Client: A leucine on one of the target's helices lies amid the site, touched by two loops of my nanobody. The target is a carrier domain-containing protein from Streptomyces.

Target sequence: MAAQPFEKLDKEELRRTLADVIDVDATEIEEATDFVEELQVDSLLLLELVVVLEKKYQVKFTEQEMRTARTFSQARALLERKLAVSA

Starting nanobody: EVQVVESGGGLVQPGGSLRLSCAASGFTSSVRVLGMGWYRQAPGNQHERVAIIGDDGRTYYPDSVKGRFTISRDNAKNTGYLQMNSLKSEDTAVYYCATRALLEDGLFDTYWGQGTQVTVSS

Predicted complex (target, then binder):
Amino acid sequence: MAAQPFEKLDKEELRRTLADVIDVDATEIEEATDFVEELQVDSLLLLELVVVLEKKYQVKFTEQEMRTARTFSQARALLERKLAVSA
Amino acid sequence: EVQVVESGGGLVQPGGSLRLSCAASGFTSSVRVLGMGWYRQAPGNQHERVAIIGDDGRTYYPDSVKGRFTISRDNAKNTGYLQMNSLKSEDTAVYYCATRALLEDGLFDTYWGQGTQVTVSS
């Protein structure tokens, strides 16, 4: 299979990055795990997640996006949308 | 224009202490500073968060530095500090300050300093 112009976001690398910021074991982050309700992430750590992800992936998030992406699957989908720079 | 400048790095023996400073300036009145953080990077490693502090004074530390490092800020001077005690060789890294702001358009901006070297060596 020929290499695609856009490679898929590495799901496990993202999981490890989020786990490191939140300071939990990566196995605690499943697709539907809610960062706020299940992992006790507060607004300070949510802002930190934004900063780390913006730097690592060279993207920008809005305050609205930070507030609405509360699960791993939502965060991954948001990041995939930002990385889809095919425009 | 916004400037973020770190200072206070240097060479120190294991068990020693250093105090880093982070001076942020040049923000317009339309920008809200939300907080600041300290990060470090050793050669061959990715950035590691070592301390963050919010605009209400809440702080967070990872286990690797908890109890040894203390972040603080002087809101009147837009200056943050990182007190590093009981330093270990694995603390050797370039330390970066980041100041976080919310812009009028609802976007975040993060202003990074250029880094200050901390070397812990016997």

Consultant: That is target L47, numbering sequentially along each chain rather than by an antibody scheme. All structures and outcomes here are computed, and no experiment backs them.

Client: Could you estimate whether the nanobody substitution I53P strengthens, weakens or preserves binding?

Consultant: Weakens it greatly, by this prediction. I53 in CDR2 only grazes target L44, yet the proline variant cannot be placed reliably on the target. Proline may distort the backbone here. The starting design remains the current lead.

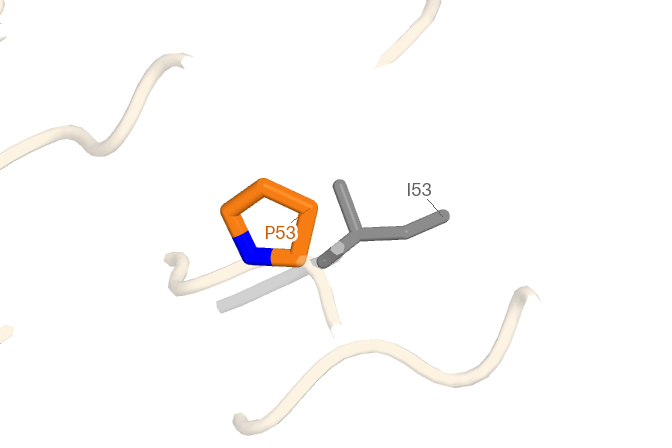
I53P, with the old side chain gray and the new one orange; target residues, blue in close-ups, are too distant to appear. Here and below, any dashes link polar atoms that lie close in one sampled model; the discussion ignores those that don't recur across predictions.

Client: Does L34N raise, lower or preserve binding?

Consultant: Lowers it, in the model. L34 in CDR1 rests against target L47, and with asparagine no dependable binding arrangement emerges. A polar amide is probably a poor partner for that leucine, so L34 stays.

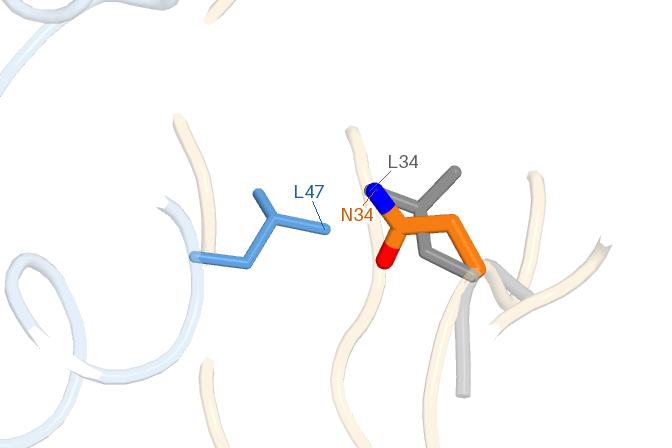
L34N beside target L47.

Client: What does E104D do to the interaction?

Consultant: Nothing notable; the predicted interaction holds. Neither acid makes a lasting target contact from this CDR3 position, which may be why length matters little. The current lead keeps E104.

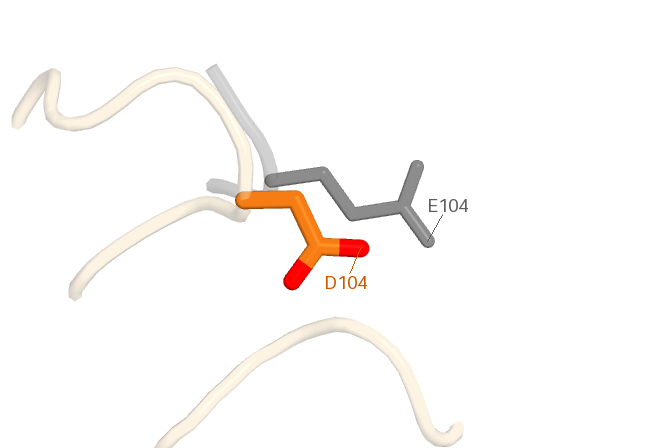
E104D, with no target residue near enough to draw.

Client: How is binding affected by V31I, R100F and A101S together?

Consultant: Very positively, as modelled, and all three enter the current lead. In CDR3, R100 lies against target L47 and V51 and forms a salt bridge with E48. Phenylalanine gives up the bridge but keeps both hydrophobic partners, which plausibly suit its nonpolar ring better. Binder positions 31 and 101 have no steady contact before or after.

Elsewhere, binder R58 gains contact with target L44 and binder Y60 meets and hydrogen-bonds to target D42, while binder L107 leaves target T62. This trial cannot assign the gain to any one substitution.

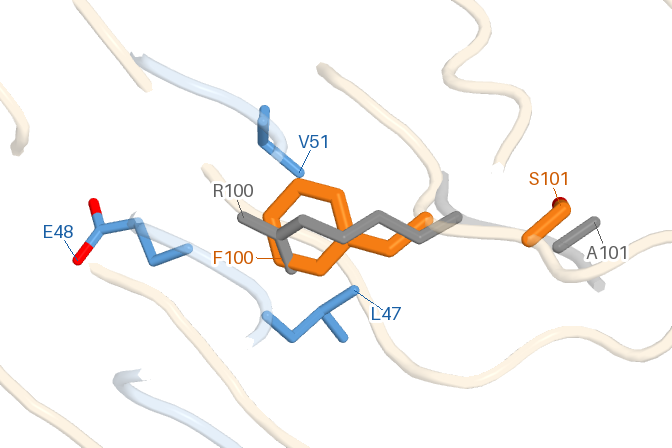
R100F and A101S with target L47, E48 and V51.

Client: Would D109K count as an affinity-maturing change?

Consultant: Yes, predicted affinity improves, and K109 joins the current lead. D109 in CDR3 forms a salt bridge with target K60, whereas lysine puts a like charge beside it. That would ordinarily be unfavorable, so the contacts don't explain the gain.

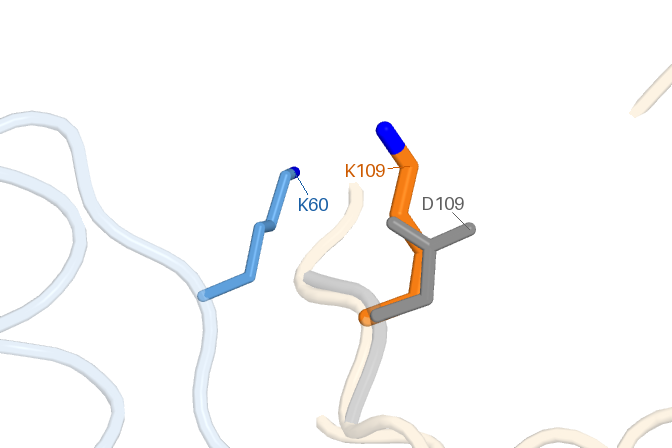
D109K beside target K60.

Client: What's your best estimate for R58Q: stronger, weaker or unchanged binding?

Consultant: Much weaker, by this prediction. R58 in CDR2 makes a salt bridge with D42, in a target loop, and leans on target L44. Glutamine still reaches L44 and hydrogen-bonds to D42, suggesting that the missing positive charge is what costs it.

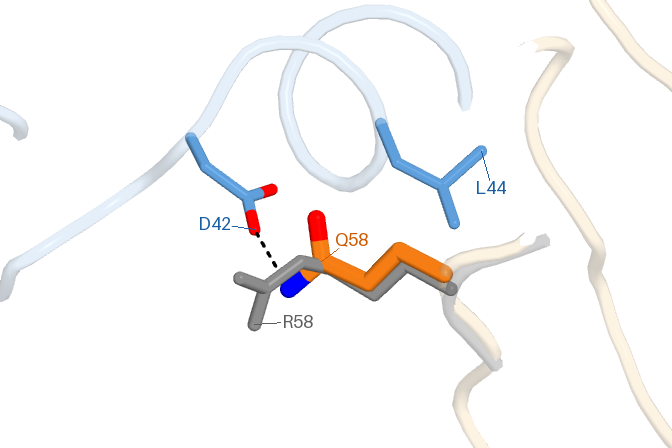
R58Q with target D42 and L44.

Client: Tell me whether combining R32I, R58Q and L107R raises, lowers or preserves binding.

Consultant: Lowers it sharply, as computed. In the current lead, R32 has no stable target contact, R58 pairs with target D42, and L107 is back against target T62. The variant yields no trustworthy complex. Since R58Q is damaging alone, the other two substitutions cannot be judged.

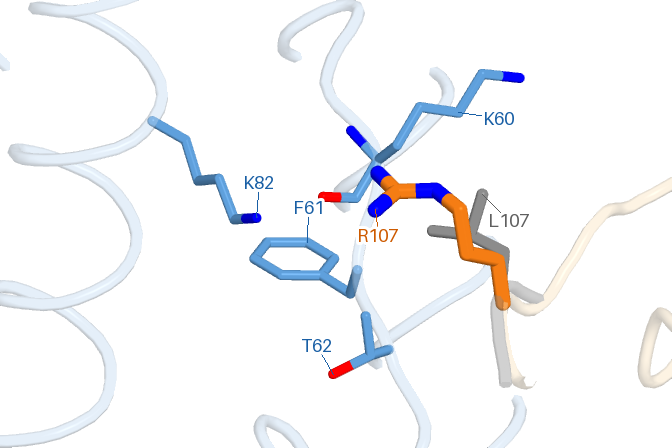
L107R, laid onto the earlier design's pose, with target K60, F61, T62 and K82.

Client: Say what R58S does to the interaction.

Consultant: It loosens the modelled interaction considerably. Serine loses the bridge to target D42 and only brushes L44. Binder R49 also loses its salt bridge with target E48, and binder W112 its contact with target K55. Taken with glutamine, this suggests the position needs both charge and reach, and R58 stays.

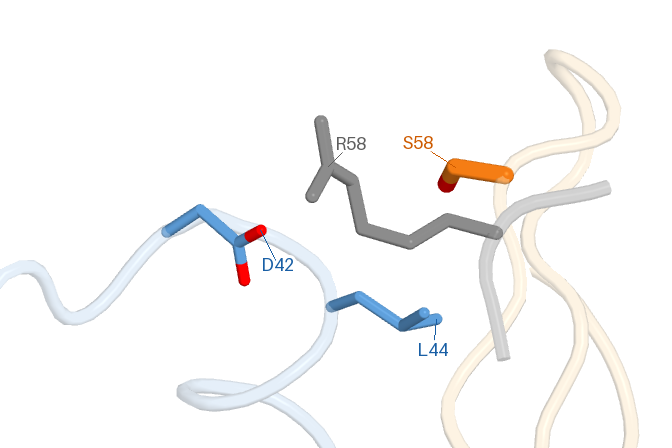
R58S with target D42 and L44.

Client: How is binding affected by I53F?

Consultant: Very negatively, in the prediction. Isoleucine makes just a glancing contact with target L44, but with phenylalanine the nanobody finds no convincing placement. As proline also fares badly, I53 may help shape CDR2, though its target contacts alone don't explain this.

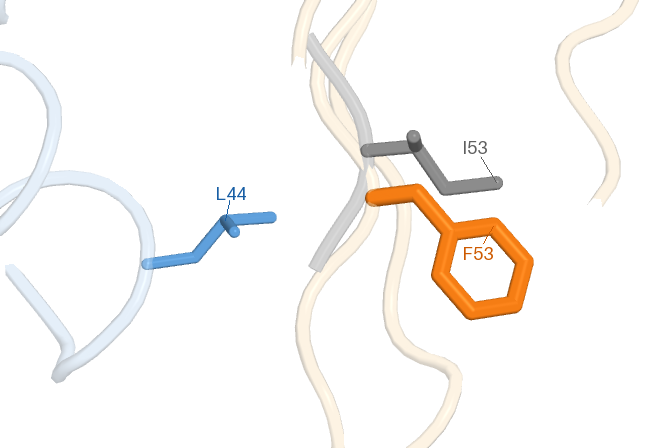
I53F near target L44.

Client: Would G54V, Y60N and T110V together mature affinity?

Consultant: No, they severely erode predicted affinity. Binder Y60 hydrogen-bonds to target D42 and lies across D42, L44 and L45. Binder G54 skims target L44, and binder T110 skims target V51 and E54. The variant's position is too uncertain to read new contacts. Losing the tyrosine ring is a plausible cause, but the trial doesn't isolate it.

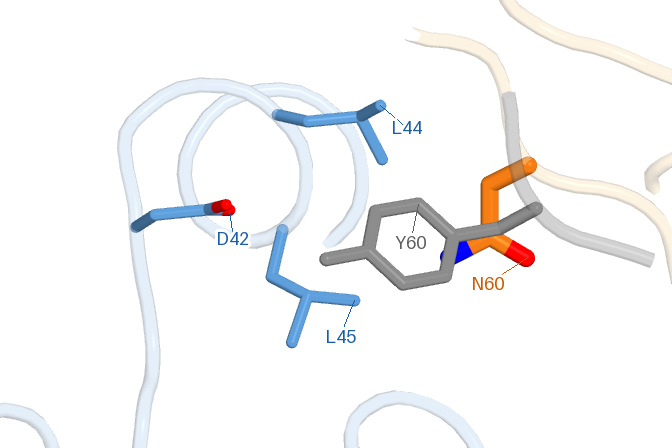
Y60N with target D42, L44 and L45.

Client: By your estimate, does G106F strengthen, weaken or preserve binding?

Consultant: It is expected to weaken it greatly. G106 in CDR3 makes a backbone-to-backbone hydrogen bond with target E63, and phenylalanine retains it, leaving the loss unexplained by contacts. Perhaps the loop needs a conformation that glycine adopts more easily.

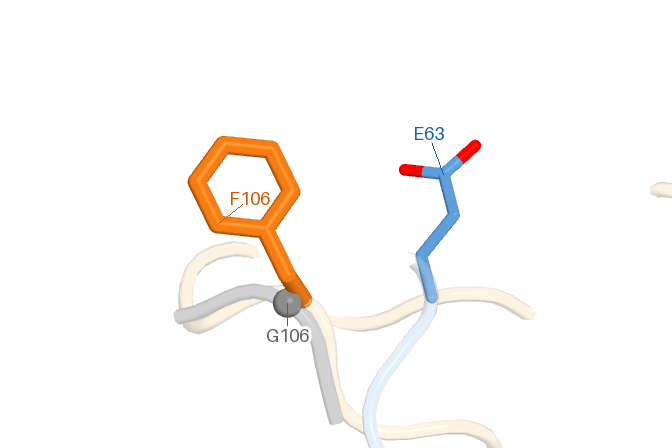
G106F beside target E63.

Client: Does F100H raise, lower or preserve binding?

Consultant: Lowers it substantially, in the model. Histidine touches target L47 and V51 just as phenylalanine does, but its ring is smaller and more polar. I infer that this patch rewards hydrophobic character as well as contact.

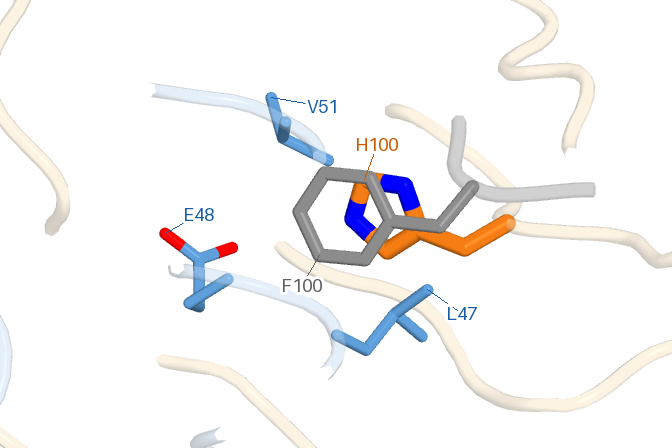
F100H with target L47, E48 and V51.

Client: What do I52M, L102K and F108H together do to the interaction?

Consultant: They loosen it drastically, as predicted. Binder I52 sits against target L44 and E48, and binder L102 against target E63. Binder F108 nestles among target L47, V50, F61, T62, E63 and M66. No reliable complex emerges after the substitutions. A polar histidine may suit that largely hydrophobic pocket poorly, but any of the three could contribute.

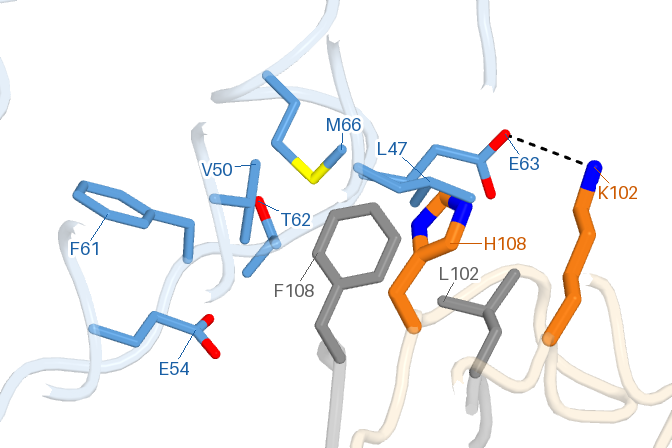
F108H and L102K with target L47, V50, E54, F61, T62, E63 and M66.

Client: How is binding affected by F108M alone?

Consultant: Very negatively, by the computation. Methionine preserves F108's backbone hydrogen bond to target F61 but no longer nestles against F61 or M66. Binder F100 also trades target L47 for L44. The broad, rigid ring probably fills this pocket better than a flexible chain.

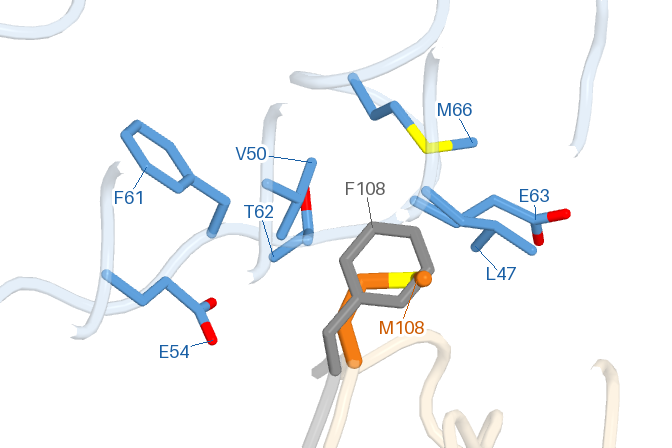
F108M with target L47, V50, E54, F61, T62, E63 and M66.

Client: Would R32N, L34M and F100Y be an affinity-maturing combination?

Consultant: No, modelled affinity falls steeply. Binder position 32 still has no lasting contact, M34 keeps target L47, and Y100 adds target L44 to L47 and V51. However, binder F108 loses its backbone bond to target F61, while binder K109 and W112 part from target K60 and K55, respectively. CDR3 may be sitting differently, though no single substitution can be blamed.

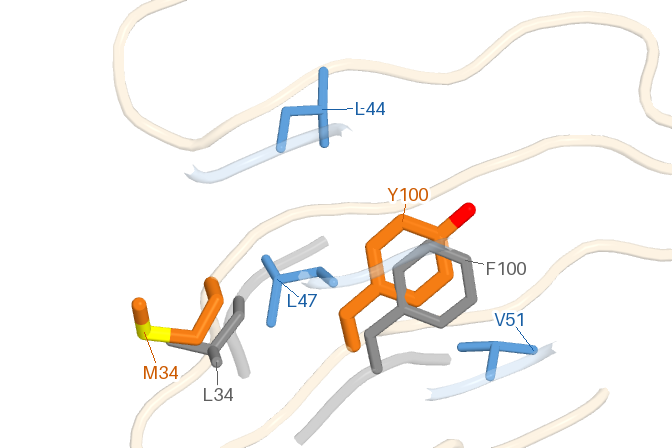
F100Y and L34M with target L44, L47 and V51.

Client: Could you estimate whether G106R strengthens, weakens or preserves binding?

Consultant: Weakens it greatly, by this prediction. The backbone bond to target E63 survives, while binder W112 loses touch with target K55. Arginine and phenylalanine differ chemically yet both fare badly, which suggests that glycine's smallness or flexibility matters.

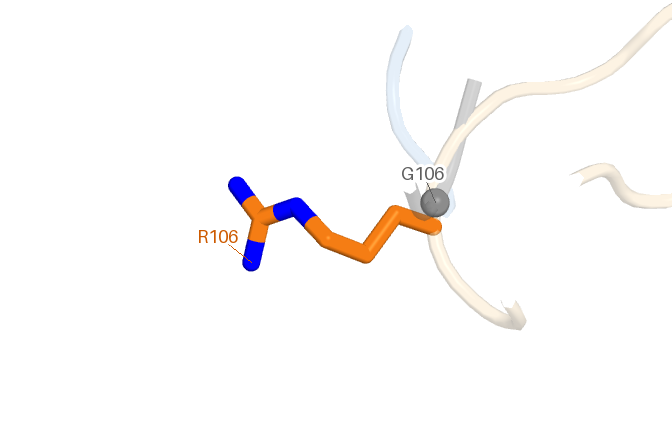
G106R, with no target residue near enough to draw.

Client: Which design comes out best overall?

Consultant: The one carrying V31I, R100F, A101S and D109K. It is predicted to bind far better than the start, and its interface is modelled with confidence.

Final nanobody: EVQVVESGGGLVQPGGSLRLSCAASGFTSSIRVLGMGWYRQAPGNQHERVAIIGDDGRTYYPDSVKGRFTISRDNAKNTGYLQMNSLKSEDTAVYYCATFSLLEDGLFKTYWGQGTQVTVSS

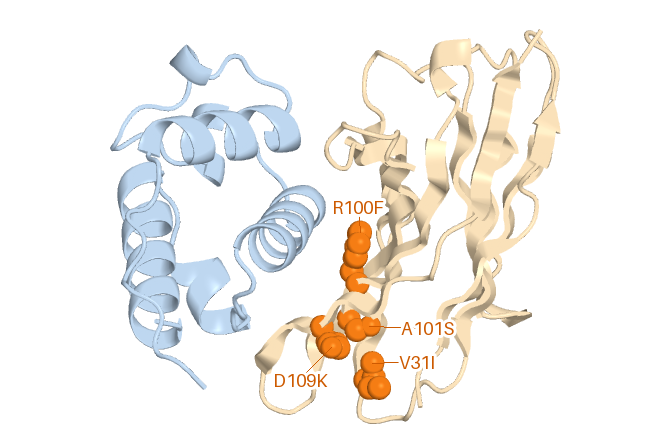
The final complex, with the target pale blue, the binder pale orange and side chains that differ from the start as orange spheres.

Client: So what does this target want from a binder?

Consultant: The predictions favor nonpolar side chains around target L47: leucine at binder position 34, phenylalanine at 100 reaching target V51, and phenylalanine at 108 filling the pocket by target F61 and M66. Around that core, they favor arginine at binder position 58 to pair with target D42. The best model also has binder Y60 bonding to D42, and framework Y39 and R49 engaging target E48, though no trial tests these individually. Lysine is preferred to aspartate at binder position 109, for unclear reasons.

On the binder, the predictions argue against polar replacements at 34 or 100, methionine at 108, and neutral residues at 58. They also favor keeping I53 and G106, which seem to matter more for loop shape than for side-chain contact.